# A minibinder at the strand edge of a cyanobacterial dehydratase

A tyrosine, carried on a loop, marked one end of the binding site on the 4a-hydroxytetrahydrobiopterin dehydratase of an unclassified Nodosilinea. Leading up to it was a strand available for backbone pairing, and alongside the strand lay a helix with a largely hydrophobic face. A 76-residue minibinder was modelled against this surface. All structures and binding outcomes described here were computed, and none was checked by experiment.

Target sequence: MVMAVEPVLPPEWFYGDDGLVTVCQFDDFAATVEFVGQLVEPADRLGHHPDLAIAYNRLTIRLTTHDVGGVTDLDVALAKEISALQDGRCQSPAEP

Starting binder sequence: MSKKKKKGKKITIVFNGIDEEEVRELLDLILDMQEEMRERFDEDDDEEDEIEIIFSGDESWGVLKRFLEFVKERRK

In the starting model, the binder's second strand paired with the target's strand, Ile53 bonding to target Ile54 and Phe55 to target Leu52. The binder's second helix laid Trp61, Leu64, Lys65, Leu68 and Val71 along the target's helical face. In each round, a script introduced several mutations into the parent, the best design up to that point.

## The two helices and the paired strand

Carrying Gln34Ile + Arg38Glu + Leu68Val, the binder of round 1 was predicted to bind better than the starting design. On its first helix, Gln34 had only grazed target Phe29, whereas isoleucine packed against the ring. Glu38 likewise turned a marginal contact with target Tyr56 into packing and a hydrogen bond. On the second helix, the smaller Val68 kept target Val33 and exchanged Val36 for Gly37. Better engagement of the two aromatic rings plausibly helped, although the contributions could not be separated. All three mutations were carried forward.

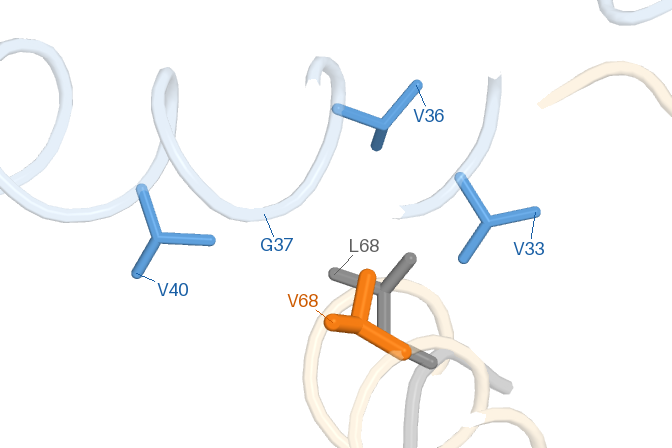
Leu68Val beside target Val33, Val36, Gly37 and Val40, with the old side chain gray, the new one orange and target residues blue. The close-ups each come from a single predicted structure, whose polar contacts are dashed; only those that persist from model to model count as bonds in the text.

When Ile54Arg + Phe55Leu + Lys65Ile were introduced in round 2, predicted affinity fell. Binder Arg54 still lay against target Ala53, but Leu55 kept only its backbone bond and no longer packed on target Ile54. Ile65 retained target Val40 while giving up the salt bridge to Asp44, and binder Trp61 lost touch with target Leu52. Both nonpolar packing and a charge pair had thus been removed, and the parent was kept.

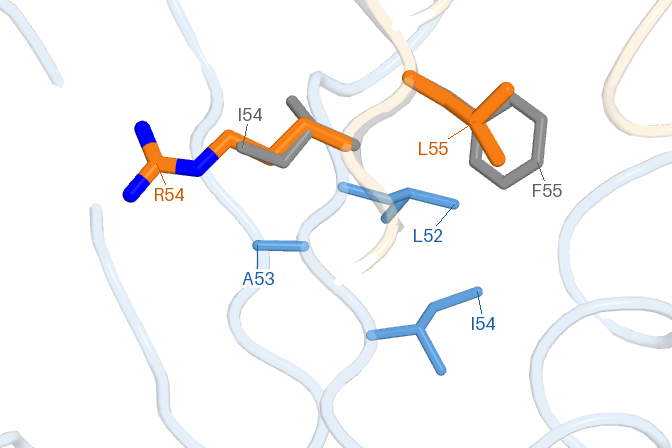
Phe55Leu and Ile54Arg opposite target Leu52, Ala53 and Ile54.

Next to the parent, the Ile54Leu + Gly57Asn + Val71Leu variant of round 3 was modelled as binding worse. Both leucines preserved their predecessors' contacts. In the loop after the binder's strand, Asn57 packed on target His49, Pro50 and Asp51 and hydrogen-bonded to His66. It also kept the backbone bond to Asp51, but lost the one glycine had made to Pro50. The new side-chain contacts may have been a poor exchange for a close backbone fit.

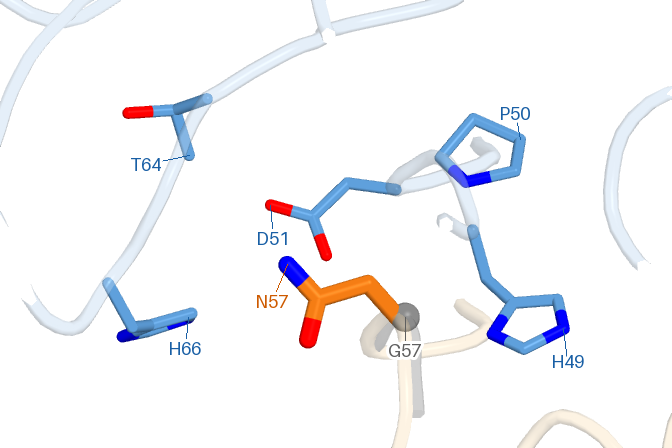
Gly57Asn among target His49, Pro50, Asp51, Thr64 and His66.

For Glu52Asp + Ile54Trp + Phe55Asn, in round 4, the predicted outcome was a large loss of affinity. Binder Trp54 still met target Ala53, and backbone bonds even formed from binder Asp52 to target Ile54 and from binder Ile51 to target Ala55. However, Asn55 could not reproduce the phenylalanine's packing on target Ile54, which binder Ile53 now contacted along with Phe29. Binder Leu31, Glu38 and Phe67 lost, respectively, their packing on target Phe29, hydrogen bond to Tyr56 and packing on Val33. Longer strand pairing apparently did not compensate for disturbed helices.

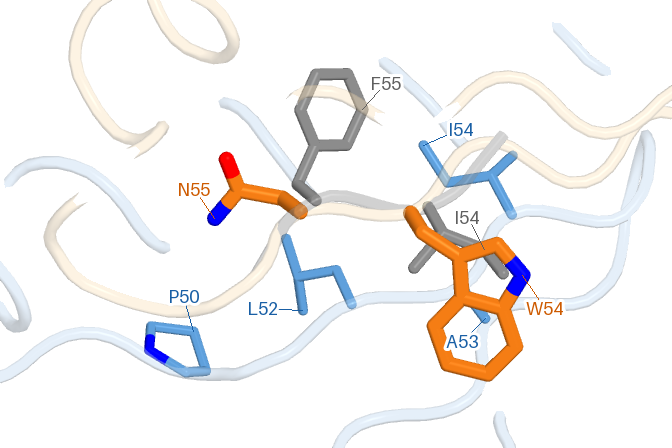
Phe55Asn and Ile54Trp with target Pro50, Leu52, Ala53 and Ile54.

Round 5 brought Glu52Phe + Phe55Leu + Arg75Trp, and with them a severe predicted impairment. Binder Phe52 shifted from target Ala53 to Ala55, Leu55 packed on target Leu52 instead of Ile54, and Trp75 added target Phe29 to its contact with Ala30. Binder Ser56 gained a hydrogen bond to target Asp51, but Gly57 lost its backbone bond to Pro50. These shifts suggested an altered seating of the strand, though they hardly explained so large a decline.

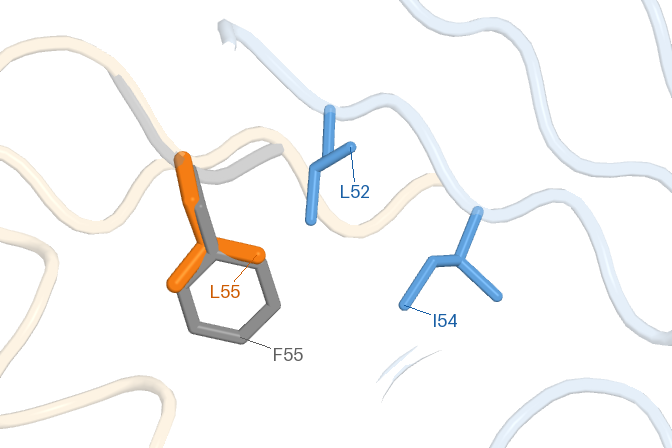
Phe55Leu against target Leu52 and Ile54.

## The strand and its adjoining loops

Carrying Asp46Ala + Ser56Pro + Asp58Lys, the round 6 binder improved on the parent in predicted binding. The contacts offered little explanation. Binder position 46 made no stable contact either way, Pro56 brushed target Asp51 as serine had, and Lys58 traded a hydrogen bond to target His49 for a glancing touch. Removing negative charge may have suited a site containing Asp44 and Asp51, or proline may have stiffened the strand's end. This variant became the parent.

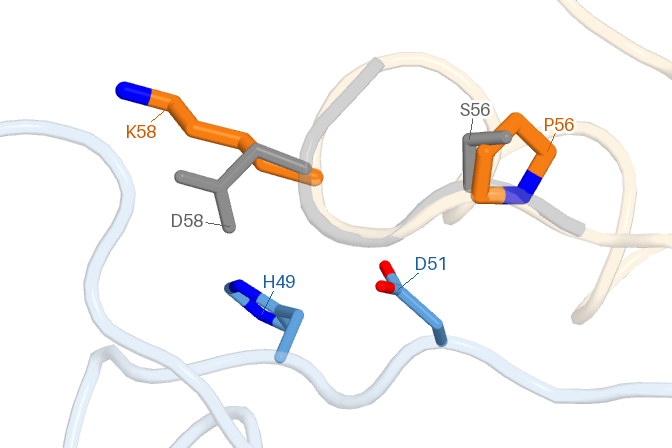
Asp58Lys and Ser56Pro near target His49 and Asp51.

With Leu31Ile + Ile51Val + Ile53Glu in round 7, predicted affinity dropped sharply, and the binder could not be placed reliably on the target. In the parent, Leu31 had packed on target Phe29, Ile51 had skimmed the end of the target's strand, and Ile53 had paired with target Ile54. Glutamate was the likeliest cause, since it put a charge into a strand beside hydrophobic surface, but the two conservative mutations could not be excluded.

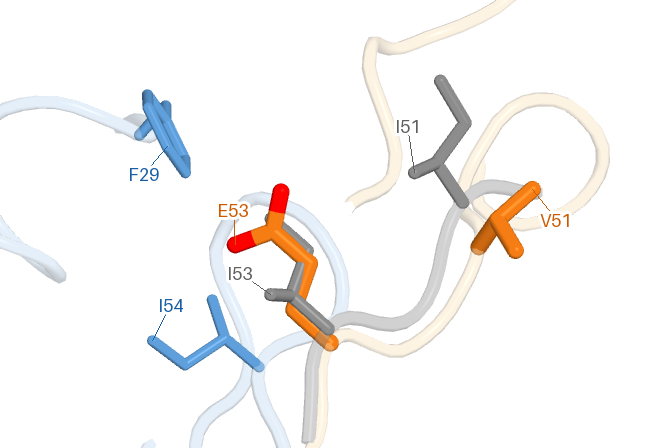
Ile53Glu and Ile51Val shown with target Phe29 and Ile54.

The Glu52Asn + Phe55Tyr + Val68Leu variant of round 8 was expected to bind less well than the parent. Binder Tyr55 kept its backbone bond and packed on target Ile54, while Asn52 left target Ala53 and made only faint contacts. The restored Leu68 touched target Val36 in place of Val33 and Gly37. Binder Phe67 and Arg75 lost target Val33 and Ala30, and Glu38 lost its hydrogen bond to Tyr56. The longer leucine may have held the helix away from the target.

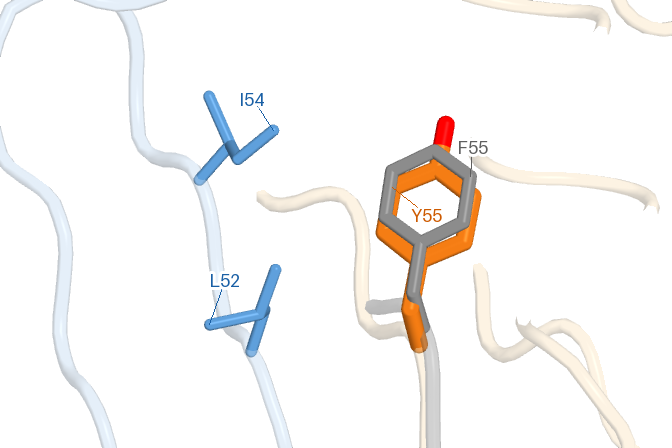
Phe55Tyr beside target Leu52 and Ile54.

In round 9, the computed outcome of Glu50Tyr + Gly57Leu + Leu64Met was a loss of affinity. Binder Glu50 had formed a salt bridge with target Arg58, whereas the uncharged tyrosine merely brushed Ala55. Leu57 reached target His66 but forfeited both of glycine's backbone bonds, to Pro50 and Asp51. Met64 kept target Val36 and Leu52, and binder Phe55 gained packing on the latter. The missing polar anchors at both ends of the strand were the more likely explanation.

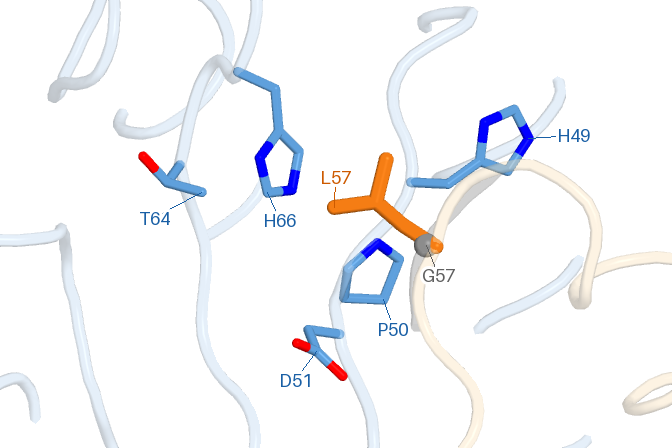
Gly57Leu with target His49, Pro50, Asp51, Thr64 and His66.

## The helical faces and the aromatic residue between them

Lys58Glu + Leu64Glu + Lys65Leu, in round 10, amounted to a major predicted impairment, with no dependable model of the complex. Glu64 placed a carboxylate where binder leucine had packed on target Val36 and Leu52, and Leu65 could not form the salt bridge to target Asp44. Glu58 reversed the charge near target His49. Together they probably made the helix too acidic for a hydrophobic patch bordered by aspartates.

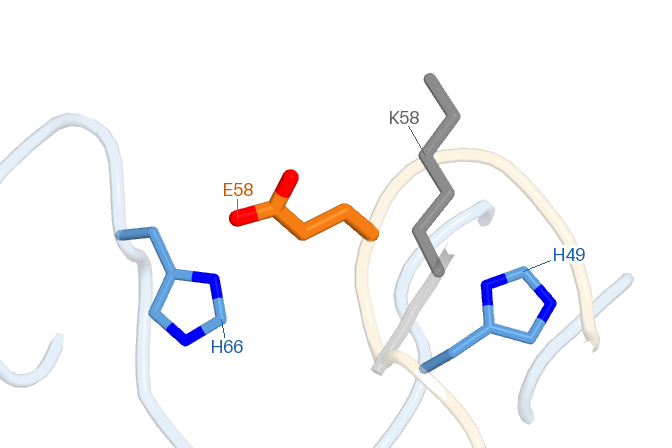
Lys58Glu shown with target His49 and His66.

Carrying Leu31Gln + Phe55Tyr + Arg75Leu, the binder of round 11 was greatly impaired in predicted binding. Its Tyr55 packed on target Leu52 and Ile54, and Leu75 kept target Ala30. The evident loss was at binder position 31, where polar glutamine abandoned target Phe29. This pointed to a need for leucine against that ring, although burying the tyrosine hydroxyl may also have been costly.

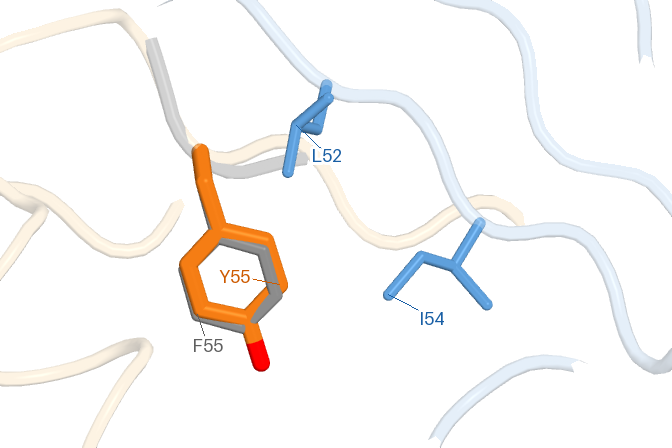
Phe55Tyr packed against target Leu52 and Ile54.

When round 12 introduced Glu52Tyr + Phe55Leu + Val71Tyr, modelled affinity declined. Binder Tyr52 moved from target Ala53 to Ala55, Leu55 packed on target Leu52, and Tyr71 added target Ala30 to Phe29 and Val33. Meanwhile binder Met37 lost target Tyr56 and binder Phe67 lost Val33. The larger residue at position 71 may have gained its contact by displacing its neighbours.

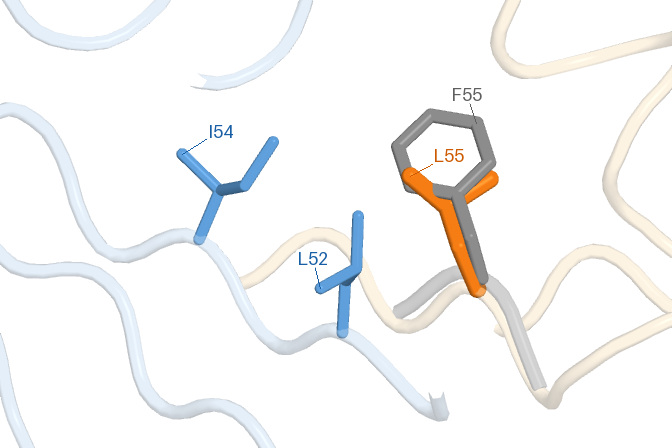
Phe55Leu alongside target Leu52 and Ile54.

Relative to the parent, the Ile34Leu + Phe41Tyr + Phe55Trp variant of round 13 had weaker predicted binding. Binder Trp55 reached target Leu52 and Ile54, but binder Ile54 lost Ala53. Target Tyr56 was largely uncovered: binder Leu34 kept only Phe29, Tyr41 made no lasting contact, and Met37 also fell away. Even these conservative mutations seemed to disturb the nonpolar cradle around the tyrosine.

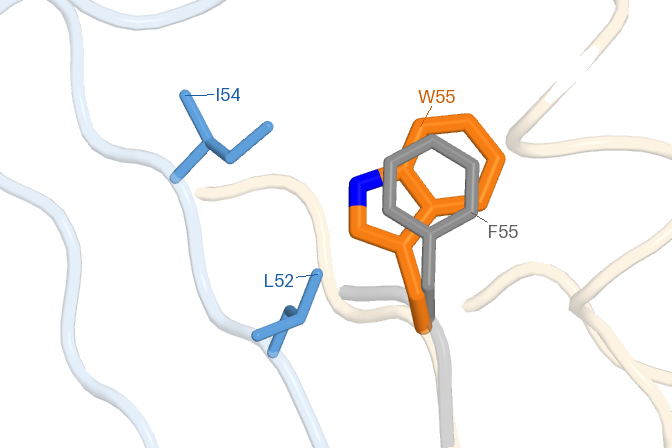
Phe55Trp next to target Leu52 and Ile54.

## The periphery and the contacts it surrounds

For Glu39Arg + Arg66Met, in round 14, the prediction was a gain of affinity. Neither binder position, one on each helix, contacted the target steadily before or after, and binder Glu52 and Arg75 even lost their packing on target Ala53 and Ala30. The interface contacts therefore did not account for the gain, which may have arisen within the binder's own fold. Both mutations passed into the parent.

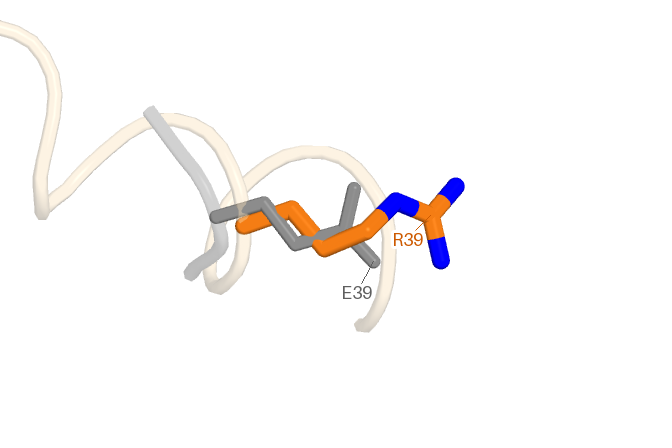
Glu39Arg, with no target residue near enough to be drawn.

Round 15 tested Gly57Ser + Lys58Ser + Val68Phe, a probable impairment according to the model. Binder Ser58 still packed on target His49, and Phe68 met target Val33 and Gly37 as valine had. Ser57 retained the backbone bond to target Asp51 but lost that to Pro50. Like asparagine and leucine before it, even this small side chain seemed incompatible with the glycine's backbone fit.

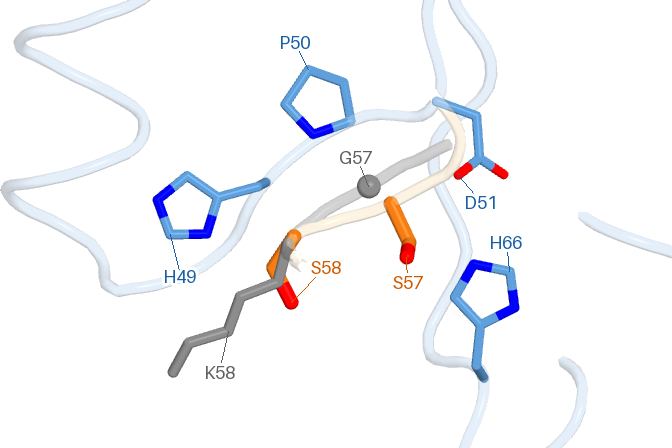
Gly57Ser and Lys58Ser near target His49, Pro50, Asp51 and His66.

Carrying Glu38Lys + Phe41Asn + Phe55Asp, the round 16 binder was predicted to be far weaker than the parent, and no convincing bound arrangement emerged. Binder Glu38 and Phe41 had both packed on target Tyr56, the former also hydrogen-bonding to it, while Phe55 had rested on target Ile54. Replacing two rings with polar groups and reversing a charge probably undermined both patches at once.

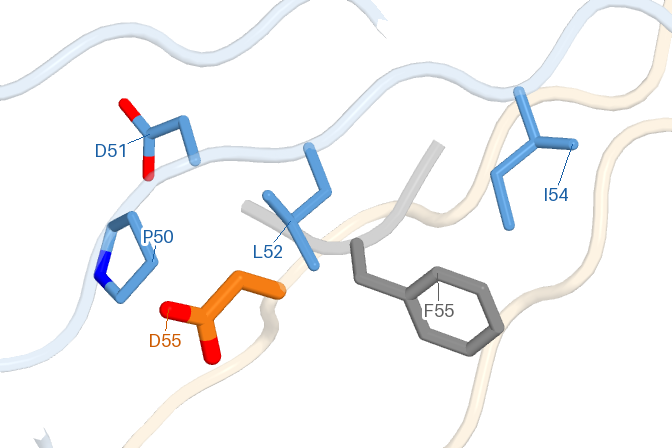
Phe55Asp shown with target Pro50, Asp51, Leu52 and Ile54.

With Ile18Leu + Val63Ala + Phe70Met in round 17, predicted affinity rose. None of these binder positions, one in a loop and two on the second helix, held a stable target contact in either design. Any benefit was presumably indirect, perhaps through internal packing or alanine's preference for helices. The three mutations were retained.

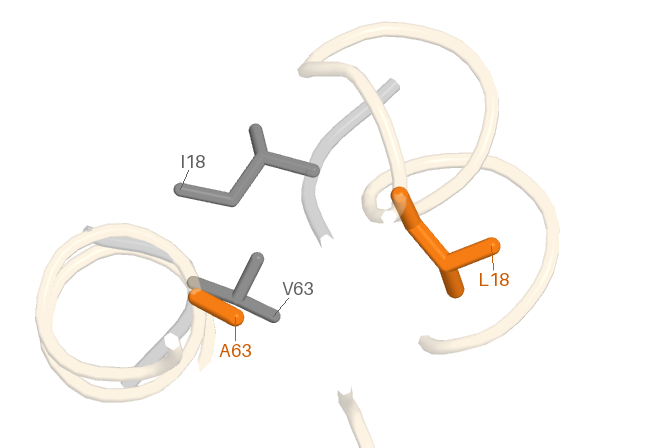
Ile18Leu and Val63Ala, with no target residue within drawing range.

## What the target asks of a binder

The best design overall combined the mutations of rounds 1, 6, 14 and 17. Its interface was modelled with confidence, and its predicted binding far exceeded that of the starting design.

Final binder sequence: MSKKKKKGKKITIVFNGLDEEEVRELLDLILDMIEEMERRFDEDDAEEDEIEIIFPGKESWGALKMFVEMVKERRK

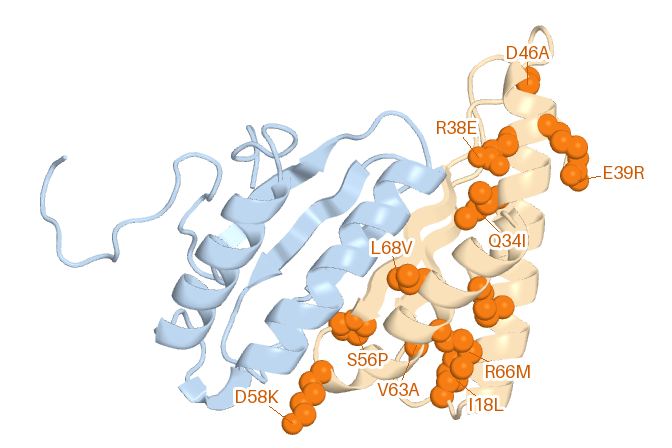
The final complex, with the target pale blue, the binder pale orange and side chains that differ from the start as orange spheres.

Because mutations always came in groups, the preferences at individual positions remained inferences. The predictions favored a binder strand with Ile53 and Phe55 paired to target Ile54 and Leu52, anchored at one end by Glu50 against target Arg58 and at the other by Gly57 bonding to Pro50 and Asp51. Every variant that replaced binder Phe55 or Gly57 fared worse.

On the binder's first helix, they favored Leu31 and Ile34 against target Phe29, with Ile34, Met37, Phe41 and the hydrogen-bonding Glu38 around target Tyr56. On the second, Trp61, never mutated, spanned target Val40, Ala43, His49, Pro50 and Leu52 and joined Lys65 in engaging Asp44. Binder Leu64 and Phe67 supplied hydrophobic packing, while compact valines at 68 and 71 suited the surface around target Gly37 and Val33.

The predictions argued against charged or polar side chains at binder positions 31, 53, 55 and 64, against removing either salt bridge, and against added bulk at 57, 68 or 71.